# Shaping a minibinder for SYN_00105

A histidine sits in a loop between two strands of the UPF0235 protein SYN_00105 from Syntrophus, offering a ring that can both pack and form hydrogen bonds. This protein is our target, and our starting point is a 73-residue minibinder that meets it with two helices.

Target sequence: MFVIPIQERKNGVSFCVHVLPRSAKCALAGAQEGALRIKLTAPPVDGKANDECLEFLAGILGVKKGQMDIISGHTSRRKIVQIMNVPREPLENRLSTLLQDKLSGKDGRKDTASGRKA

Starting binder: GEEESEEELYQRFMQGFMRAILEMYDEMERRAKRSGRRGFRNPRDRAEFDRAFERAFEEFERRFERELRRRRS

Structure prediction before any mutation:
Amino acid sequence: MFVIPIQERKNGVSFCVHVLPRSAKCALAGAQEGALRIKLTAPPVDGKANDECLEFLAGILGVKKGQMDIISGHTSRRKIVQIMNVPREPLENRLSTLLQDKLSGKDGRKDTASGRKA
Amino acid sequence: GEEESEEELYQRFMQGFMRAILEMYDEMERRAKRSGRRGFRNPRDRAEFDRAFERAFEEFERRFERELRRRRS
Repeated sequence: MFVIPIQERKNGVSFCVHVLPRSAKCALAGAQEGALRIKLTAPPVDGKANDECLEFLAGILGVKKGQMDIISGHTSRRKIVQIMNVPREPLENRLSTLLQDKLSGKDGRKDTASGRKA
Repeated sequence: GEEESEEELYQRFMQGFMRAILEMYDEMERRAKRSGRRGFRNPRDRAEFDRAFERAFEEFERRFERELRRRRS
């Protein structure tokens, strides 16, 4: 599974996001060019897009917004996000699952097939 | 033969770049702390670092594009 580089920090992690602004809704849009791609509804100016970015990430990653900060790229589509007090591996695993679910959702397997469906 | 995709190559370059940028951020935070400043909680220092990050990223992308062209030729 292809995942973005996540840098371990003293008490947390950092990684790069690429904001796709002025979208119809907030959504995870994949991972490319070493960054997590995120659709946001706000324009790319610092106040609203930054708040929306952190709220969205907190929700999908299961962390509190208060653990998060943007350490660089406050007025840029490319931002470096820091999340304090989380270990790297569980976060990587969560992201891998989220990205995999976005790609795969087509398995219609049913439990009634005791023998597996080919 | 089988070779690294352009995306995989970018990922490797980006990983090294991110590590270098974060080491620079940490060093600047340490120096600010020793001087009694509040580190990157100071908006001026944050804006300065943002500009440095933007310039470094543009240079990184130019270097990556040159390497990509070299592989294609």

Every structure and outcome here is a computed prediction, with no affinity measurement behind it.

That histidine is the target's H74. Binder helix 2 runs past it and the target's S72, S76 and R78, while helix 1 lies across target residues including Q7, R9, C16 and I80. Mutations always refer to the binder. Each design is built on, and compared with, the best one so far, called the reference.

## 1. Q15L+D50N

Q15L+D50N is predicted to destabilize the complex. In the reference, Q15 on helix 1 rests on target P5, and D50 on helix 2 hydrogen-bonds to target H74 and the backbone of G73 and H74. Asparagine lacks aspartate's charge and may hold those backbone groups less well. However, the mutant cannot be placed reliably, and either mutation could be responsible.

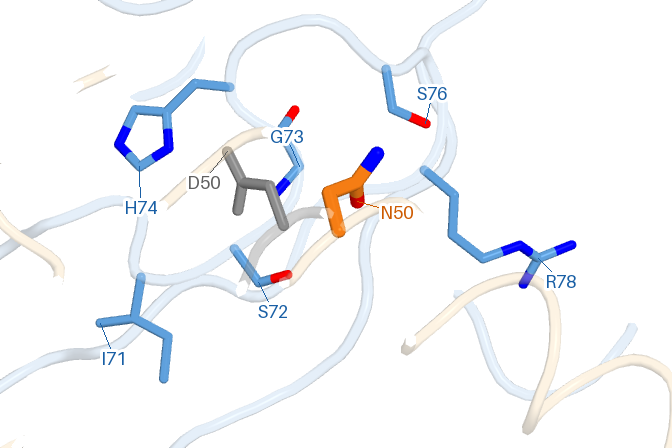
D50N near target G73, H74 and S76, with the old side chain in gray, the new one in orange and target residues in blue. The close-ups each come from a single predicted structure, whose polar contacts are dashed; the discussion ignores those that don't recur across predictions.

## 2. Y25V+F57Y

The pair Y25V+F57Y is predicted to destabilize the complex. On helix 1, valine still meets target I71, as tyrosine did. On helix 2, Y57 keeps the packing against target R78 and adds a hydrogen bond to the target's E33 backbone. Meanwhile, binder M14 loses target C16 and binder M18 loses target I80, which may outweigh the new bond.

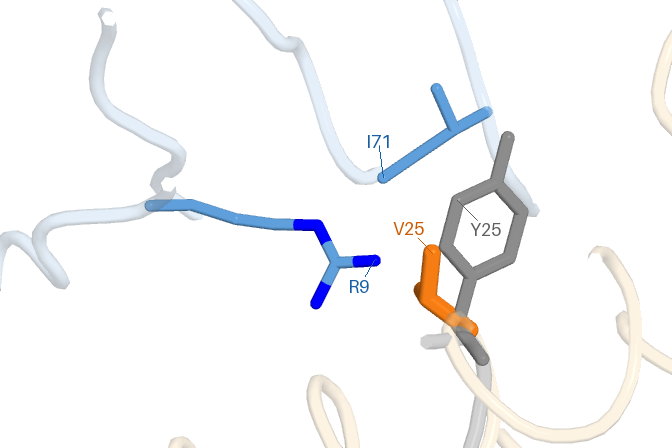
Y25V beside target R9 and I71.

## 3. Q15A+M18A

With Q15A+M18A, the prediction is a less stable complex. M18, midway along helix 1, normally reaches target Q7, F15, C16 and I80, a span that alanine's methyl group is unlikely to cover. Lost packing is a plausible cause, but no dependable pose emerges, and Q15 over target P5 is shortened too.

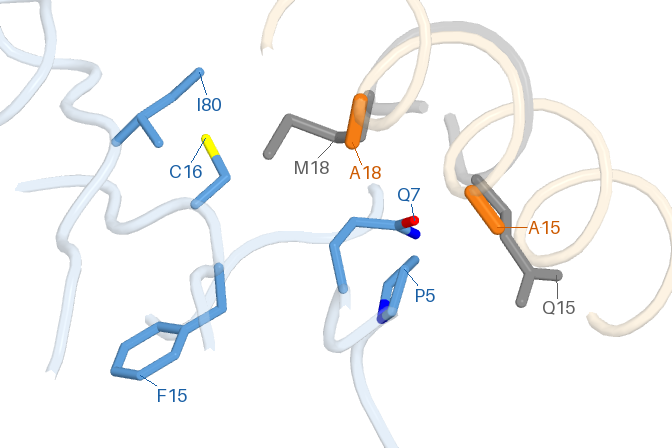
M18A and Q15A with target P5, Q7, F15, C16 and I80.

## 4. M18S+F53M

M18S+F53M is predicted to destabilize the complex severely. Serine puts a small polar group in M18's largely nonpolar seat, while helix 2 loses the ring that lies against target S72 and I80. Changing both helices' contacts with I80 at once may be costly, though the mutant's placement is too uncertain to check.

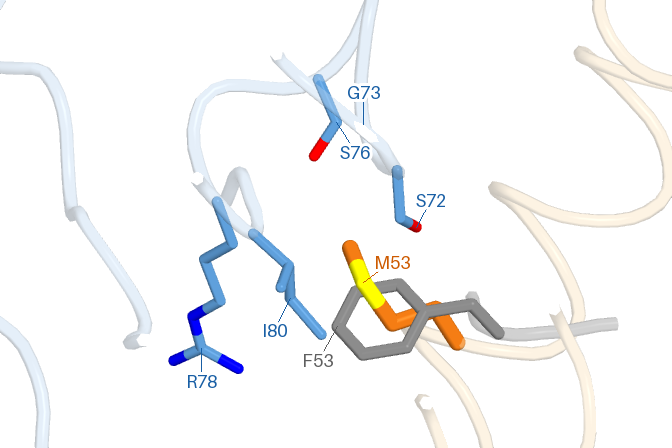
F53M among target S72, G73, R78 and I80.

## 5. R46K+E61M

Destabilization is predicted for R46K+E61M, both on helix 2. R46 lies against target H74, and lysine keeps its charge but lacks its flat guanidinium group. Methionine removes E61's unfavorable proximity to target E33, but also its salt bridge with target R78. Without a trustworthy pose, we cannot weigh these effects.

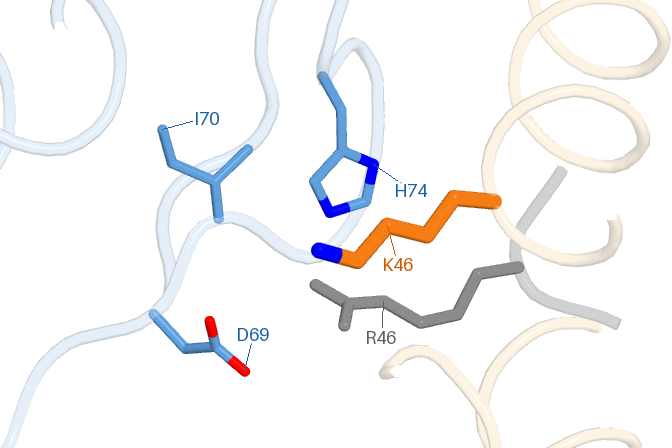
R46K near target D69, I70 and H74.

## 6. R30A

R30A is predicted to leave the stability of the complex about the same. Neither side chain at this helix 1 position touches the target consistently, which fits the result. We keep the arginine.

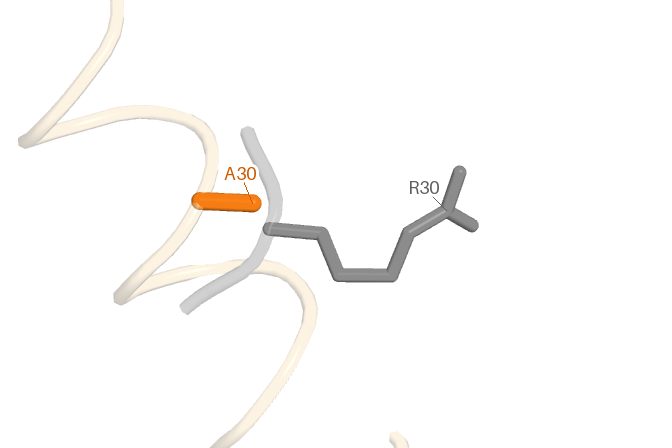
R30A, with no target residue close enough to draw.

## 7. E7Q+L22F+R46E

Together, E7Q+L22F+R46E are predicted to destabilize the complex. Early in helix 1, E7 touches target F2 and Q32 and bonds to the target's E33 backbone. Farther along, L22 fits against target Q7, R9 and S14. The mutations neutralize the first, enlarge the second and reverse the charge beside target H74. The resulting pose is unreliable, so the cause stays open.

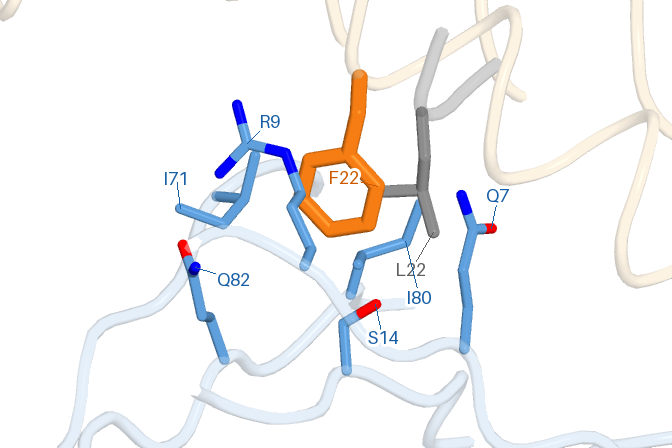
L22F near target Q7, R9, S14, I71 and I80.

## 8. Q15A+F53H

Q15A+F53H is predicted to stabilize the complex. H53 retains phenylalanine's packing on target S72 and I80, adds G73, and hydrogen-bonds to S72. A ring with polar nitrogens seems well suited to this meeting of hydroxyl, backbone and hydrocarbon, although the two mutations are not tested separately.

A15 only grazes target P5 and Q7. Binder F49 gains target I71, while binder M14 and M18 lose target C16 and I80, respectively. Design 2 has the same losses, so they cannot decide an outcome alone. Both mutations enter the reference.

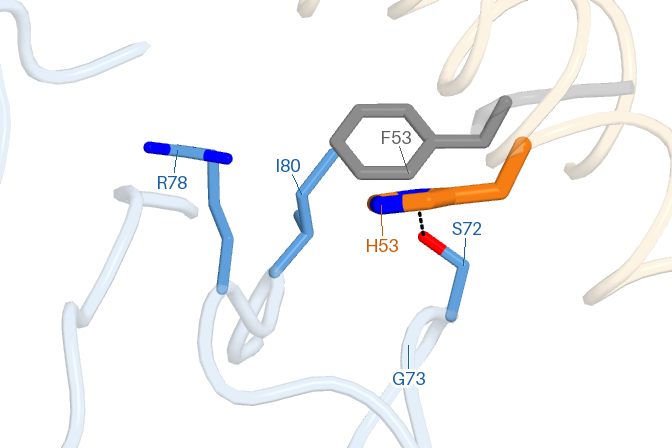
F53H with target S72, G73, R78 and I80.

## 9. F57M

On its own, F57M is predicted to destabilize the complex. Methionine still packs on target R78, and that arginine even gains a hydrogen bond from binder Y10 and a salt bridge from binder E61. The contacts therefore do not explain the loss. Perhaps a flat ring supports arginine better than a flexible chain does.

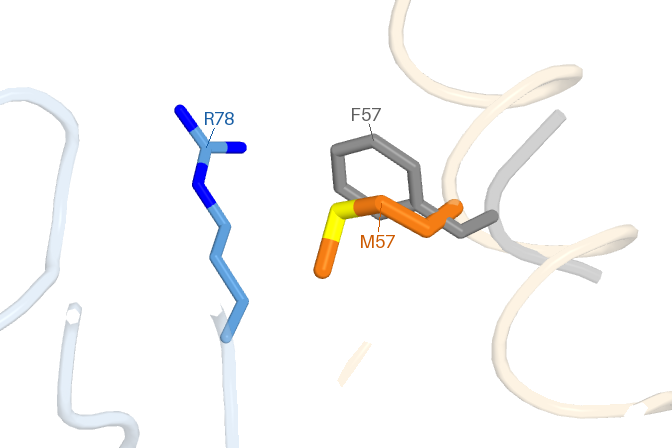
F57M beside target R78.

## 10. M18L+L22F

For M18L+L22F, strong destabilization is predicted. F22 keeps leucine's partners and extends to target I71 and I80, but L18 leaves target Q7 and F15 for P5. Branched leucine may fail to follow methionine's path, or the larger ring may displace the helix. Wider contact at one position does not guarantee a better overall fit.

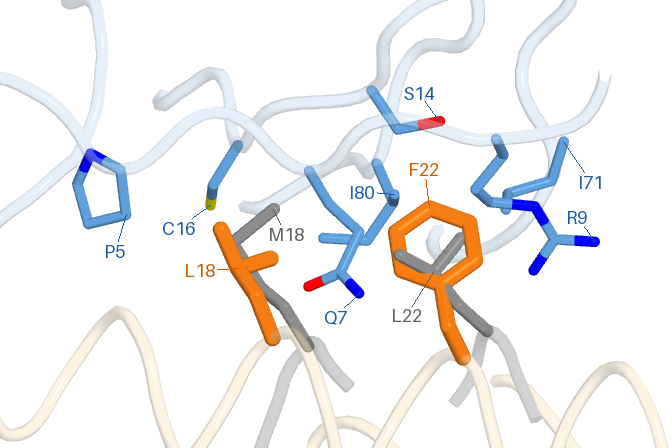
L22F and M18L with target P5, Q7, R9, S14, I71 and I80.

## 11. Y10G+I21V

A more stable complex is predicted for Y10G+I21V, both on helix 1. Glycine largely gives up tyrosine's contact with target E33, while valine stays on target I80. Binder M14 regains target C16 and binder F64 now meets E33, although binder F49 loses target I71 and D50 loses its hydrogen bond to the target's H74 side chain.

Less bulk may let the helices settle differently, even though glycine usually weakens a helix. We carry both mutations forward.

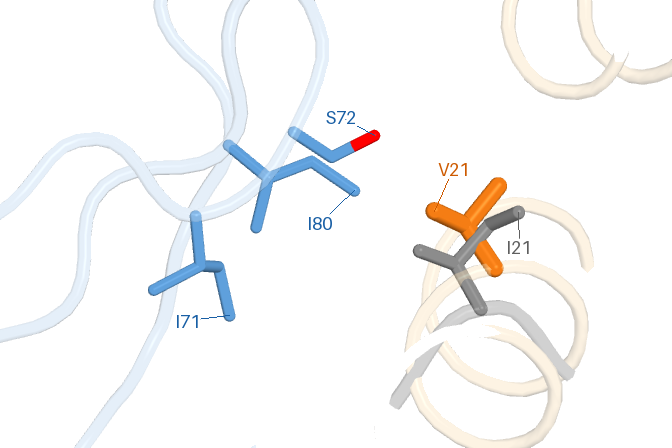
I21V near target I71, S72 and I80.

## 12. E8F+D26N+D50N

E8F+D26N+D50N is predicted to destabilize the complex greatly, and it yields no reliable pose. D26N removes the charge behind helix 1's salt bridge with target R9, a plausible cost. E8 has no regular target partner, and D50 only brushes the target's H74 loop in this reference. All three mutations remove negative charge, so a broader electrostatic effect is also possible.

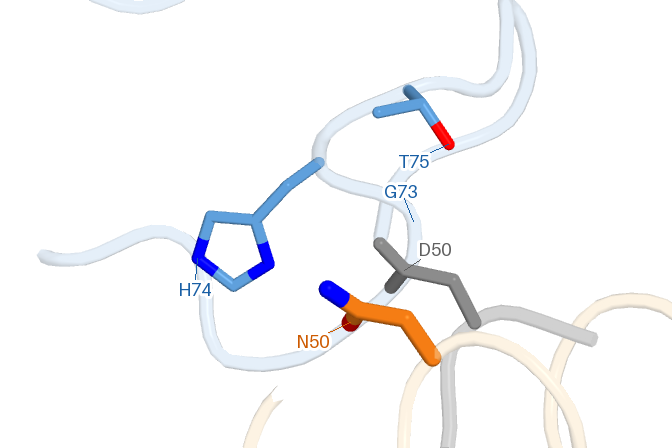
D50N beside target G73, H74 and T75.

## 13. Q11A+F40R

Little change in stability is predicted for Q11A+F40R. On helix 1, Q11 bonds to the target's V3 backbone and touches P5, whereas alanine simply packs on both. Binder M18 loses target C16, and loop position 40 makes no lasting target contact either way. Packing may compensate for the missing bond. The reference stands.

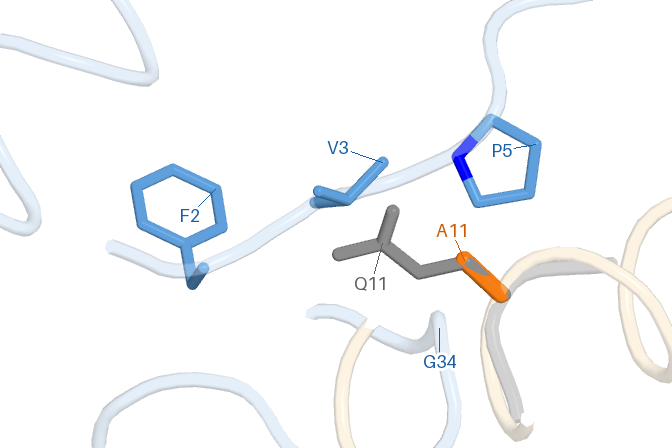
Q11A with target F2, V3, P5 and G34.

## 14. E7I

E7I is predicted to be roughly neutral for the complex. In the current reference, E7 has no persistent target contact, and isoleucine finds none either. The position appears tolerant in this setting, and glutamate stays.

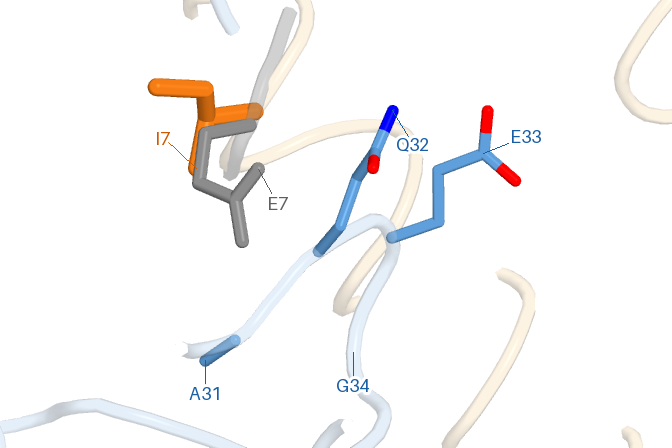
E7I near target A31, Q32, E33 and G34.

## 15. F17W+H53L+F64L

The combination F17W+H53L+F64L is predicted to destabilize the complex sharply. H53 in the reference bonds to target S72 and the R78 backbone and packs on S72, G73 and I80. Leucine cannot form these side-chain hydrogen bonds and scarcely reaches S72.

W17 on helix 1 loses a faint contact with target I80, and L64 on helix 2 loses target E33. Binder L22 and F49 also lose contacts, while M18 and E61 gain some. Losing the histidine is a likely contributor, but its share is not isolated.

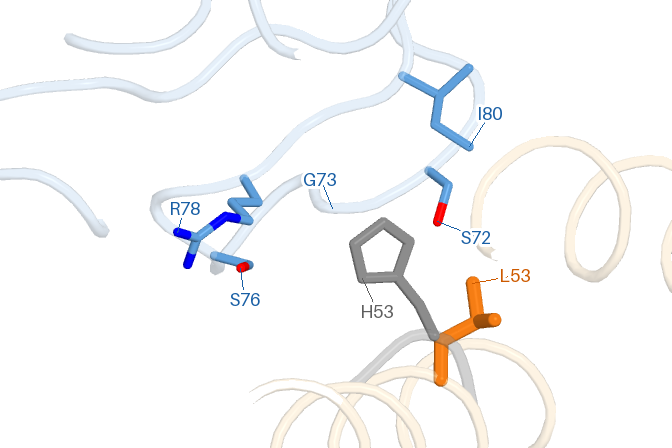
H53L among target S72, G73, R78 and I80.

## 16. M28L+D45E+E65R

M28L+D45E+E65R is predicted to stabilize the complex. Late in helix 2, R65 forms a salt bridge with target E33, where glutamate had no steady partner, and binder D50 recovers its bond to target H74. Charge complementarity is the most visible explanation. Positions 28 and 45 remain without regular target contacts, but could act through the binder's own helices. All three mutations are kept.

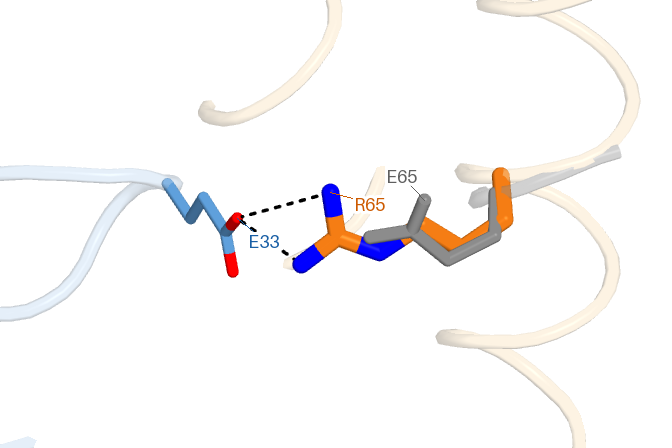
E65R beside target E33.

## 17. E2P

The single mutation E2P is predicted to stabilize the complex. Neither residue in this N-terminal loop position holds on to the target, yet binder E7 regains its bond to the target's E33 backbone and binder M18 picks up target P5. The effect looks indirect, perhaps because proline restricts the chain leading into helix 1. This becomes the reference.

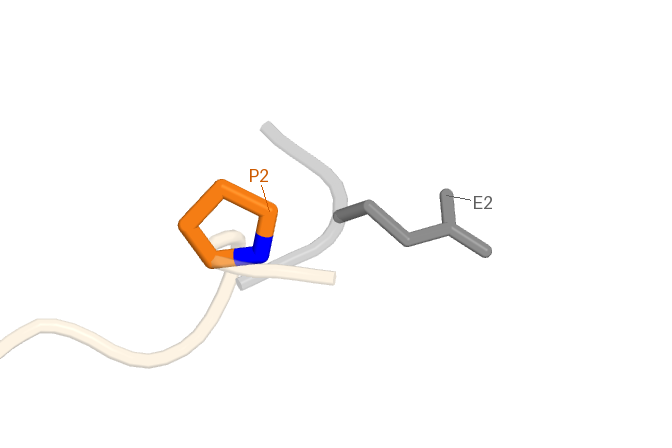
E2P, with the old binder laid onto the new pose and no target residue close enough to draw.

## 18. L22A

L22A is predicted to destabilize the complex. Leucine packs on target Q7, R9 and S14, while alanine hardly reaches Q7 and R9. Binder M18 also loses target P5 and C16, suggesting that L22 helps seat its neighbor one helical turn away. Since both designs with phenylalanine here also fare worse, intermediate size seems to suit this position.

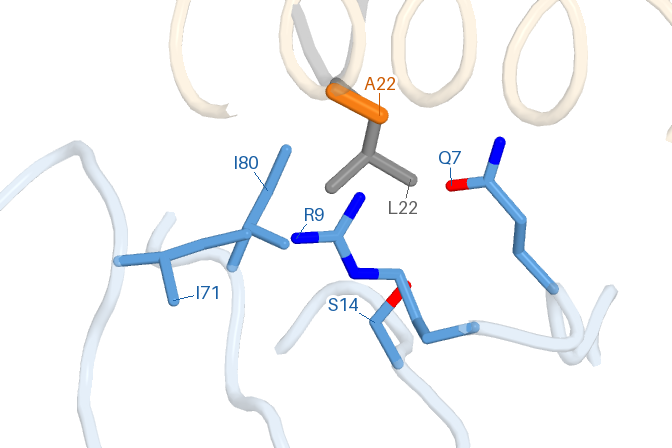
L22A with target Q7, R9, S14, I71 and I80.

## 19. F13Y+F64Y

With F13Y+F64Y, predicted stability is essentially unchanged. Y64 keeps the packing on target E33 and adds a hydrogen bond to it, but binder E7 loses its bond to that residue's backbone, so the two may cancel. Position 13 on helix 1 has no steady target partner with either ring. Neither mutation is adopted.

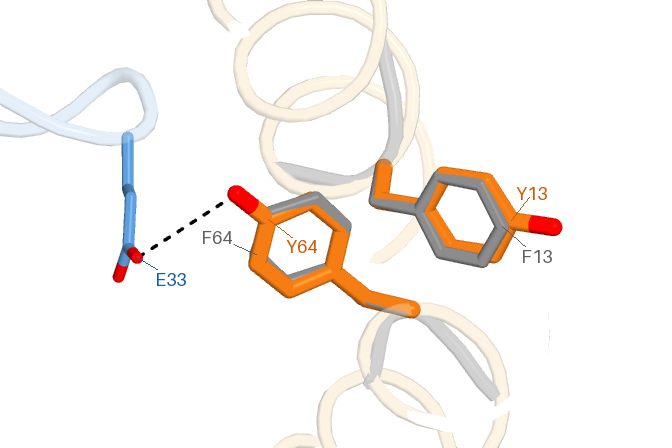
F64Y and F13Y, shown with target E33.

## What this target wants

The best binder is design 17, which carries E2P+Y10G+Q15A+I21V+M28L+D45E+F53H+E65R. Its interface is modelled with confidence, and its complex is predicted to be far more stable than the starting one.

Final binder: GPEESEEELGQRFMAGFMRAVLEMYDELERRAKRSGRRGFRNPRERAEFDRAHERAFEEFERRFRRELRRRRS

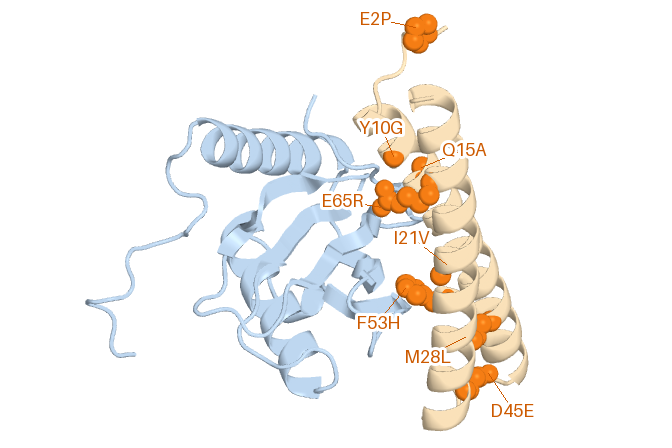
The whole final complex, with the target in pale blue, the binder in pale orange and side chains that differ from the start as orange spheres.

On helix 1, the predictions favor nonpolar side chains of the right size: flexible M18 over target P5, Q7, F15 and C16, and medium-sized L22 against target Q7, R9 and S14. M14, V21 and Y25 extend this packing, and acidic D26 pairs with target R9. Small residues are accommodated at binder positions 10 and 15, and proline is favored at position 2.

On helix 2, they favor a polar ring at position 53 for target S72 and the R78 backbone, phenylalanine at 57 against R78, and a positive charge at 65 for target E33, next to an aromatic ring at 64. Binder R46 and D50 engage the target's H74 loop, with E54 bonding to target S76.

The predictions argue most directly against shrinking L22 to alanine or exchanging F57's ring for methionine. They also discourage replacing M18, enlarging L22, putting leucine at 53, altering R46, or neutralizing D26 and D50, although these warnings come only from combined mutations.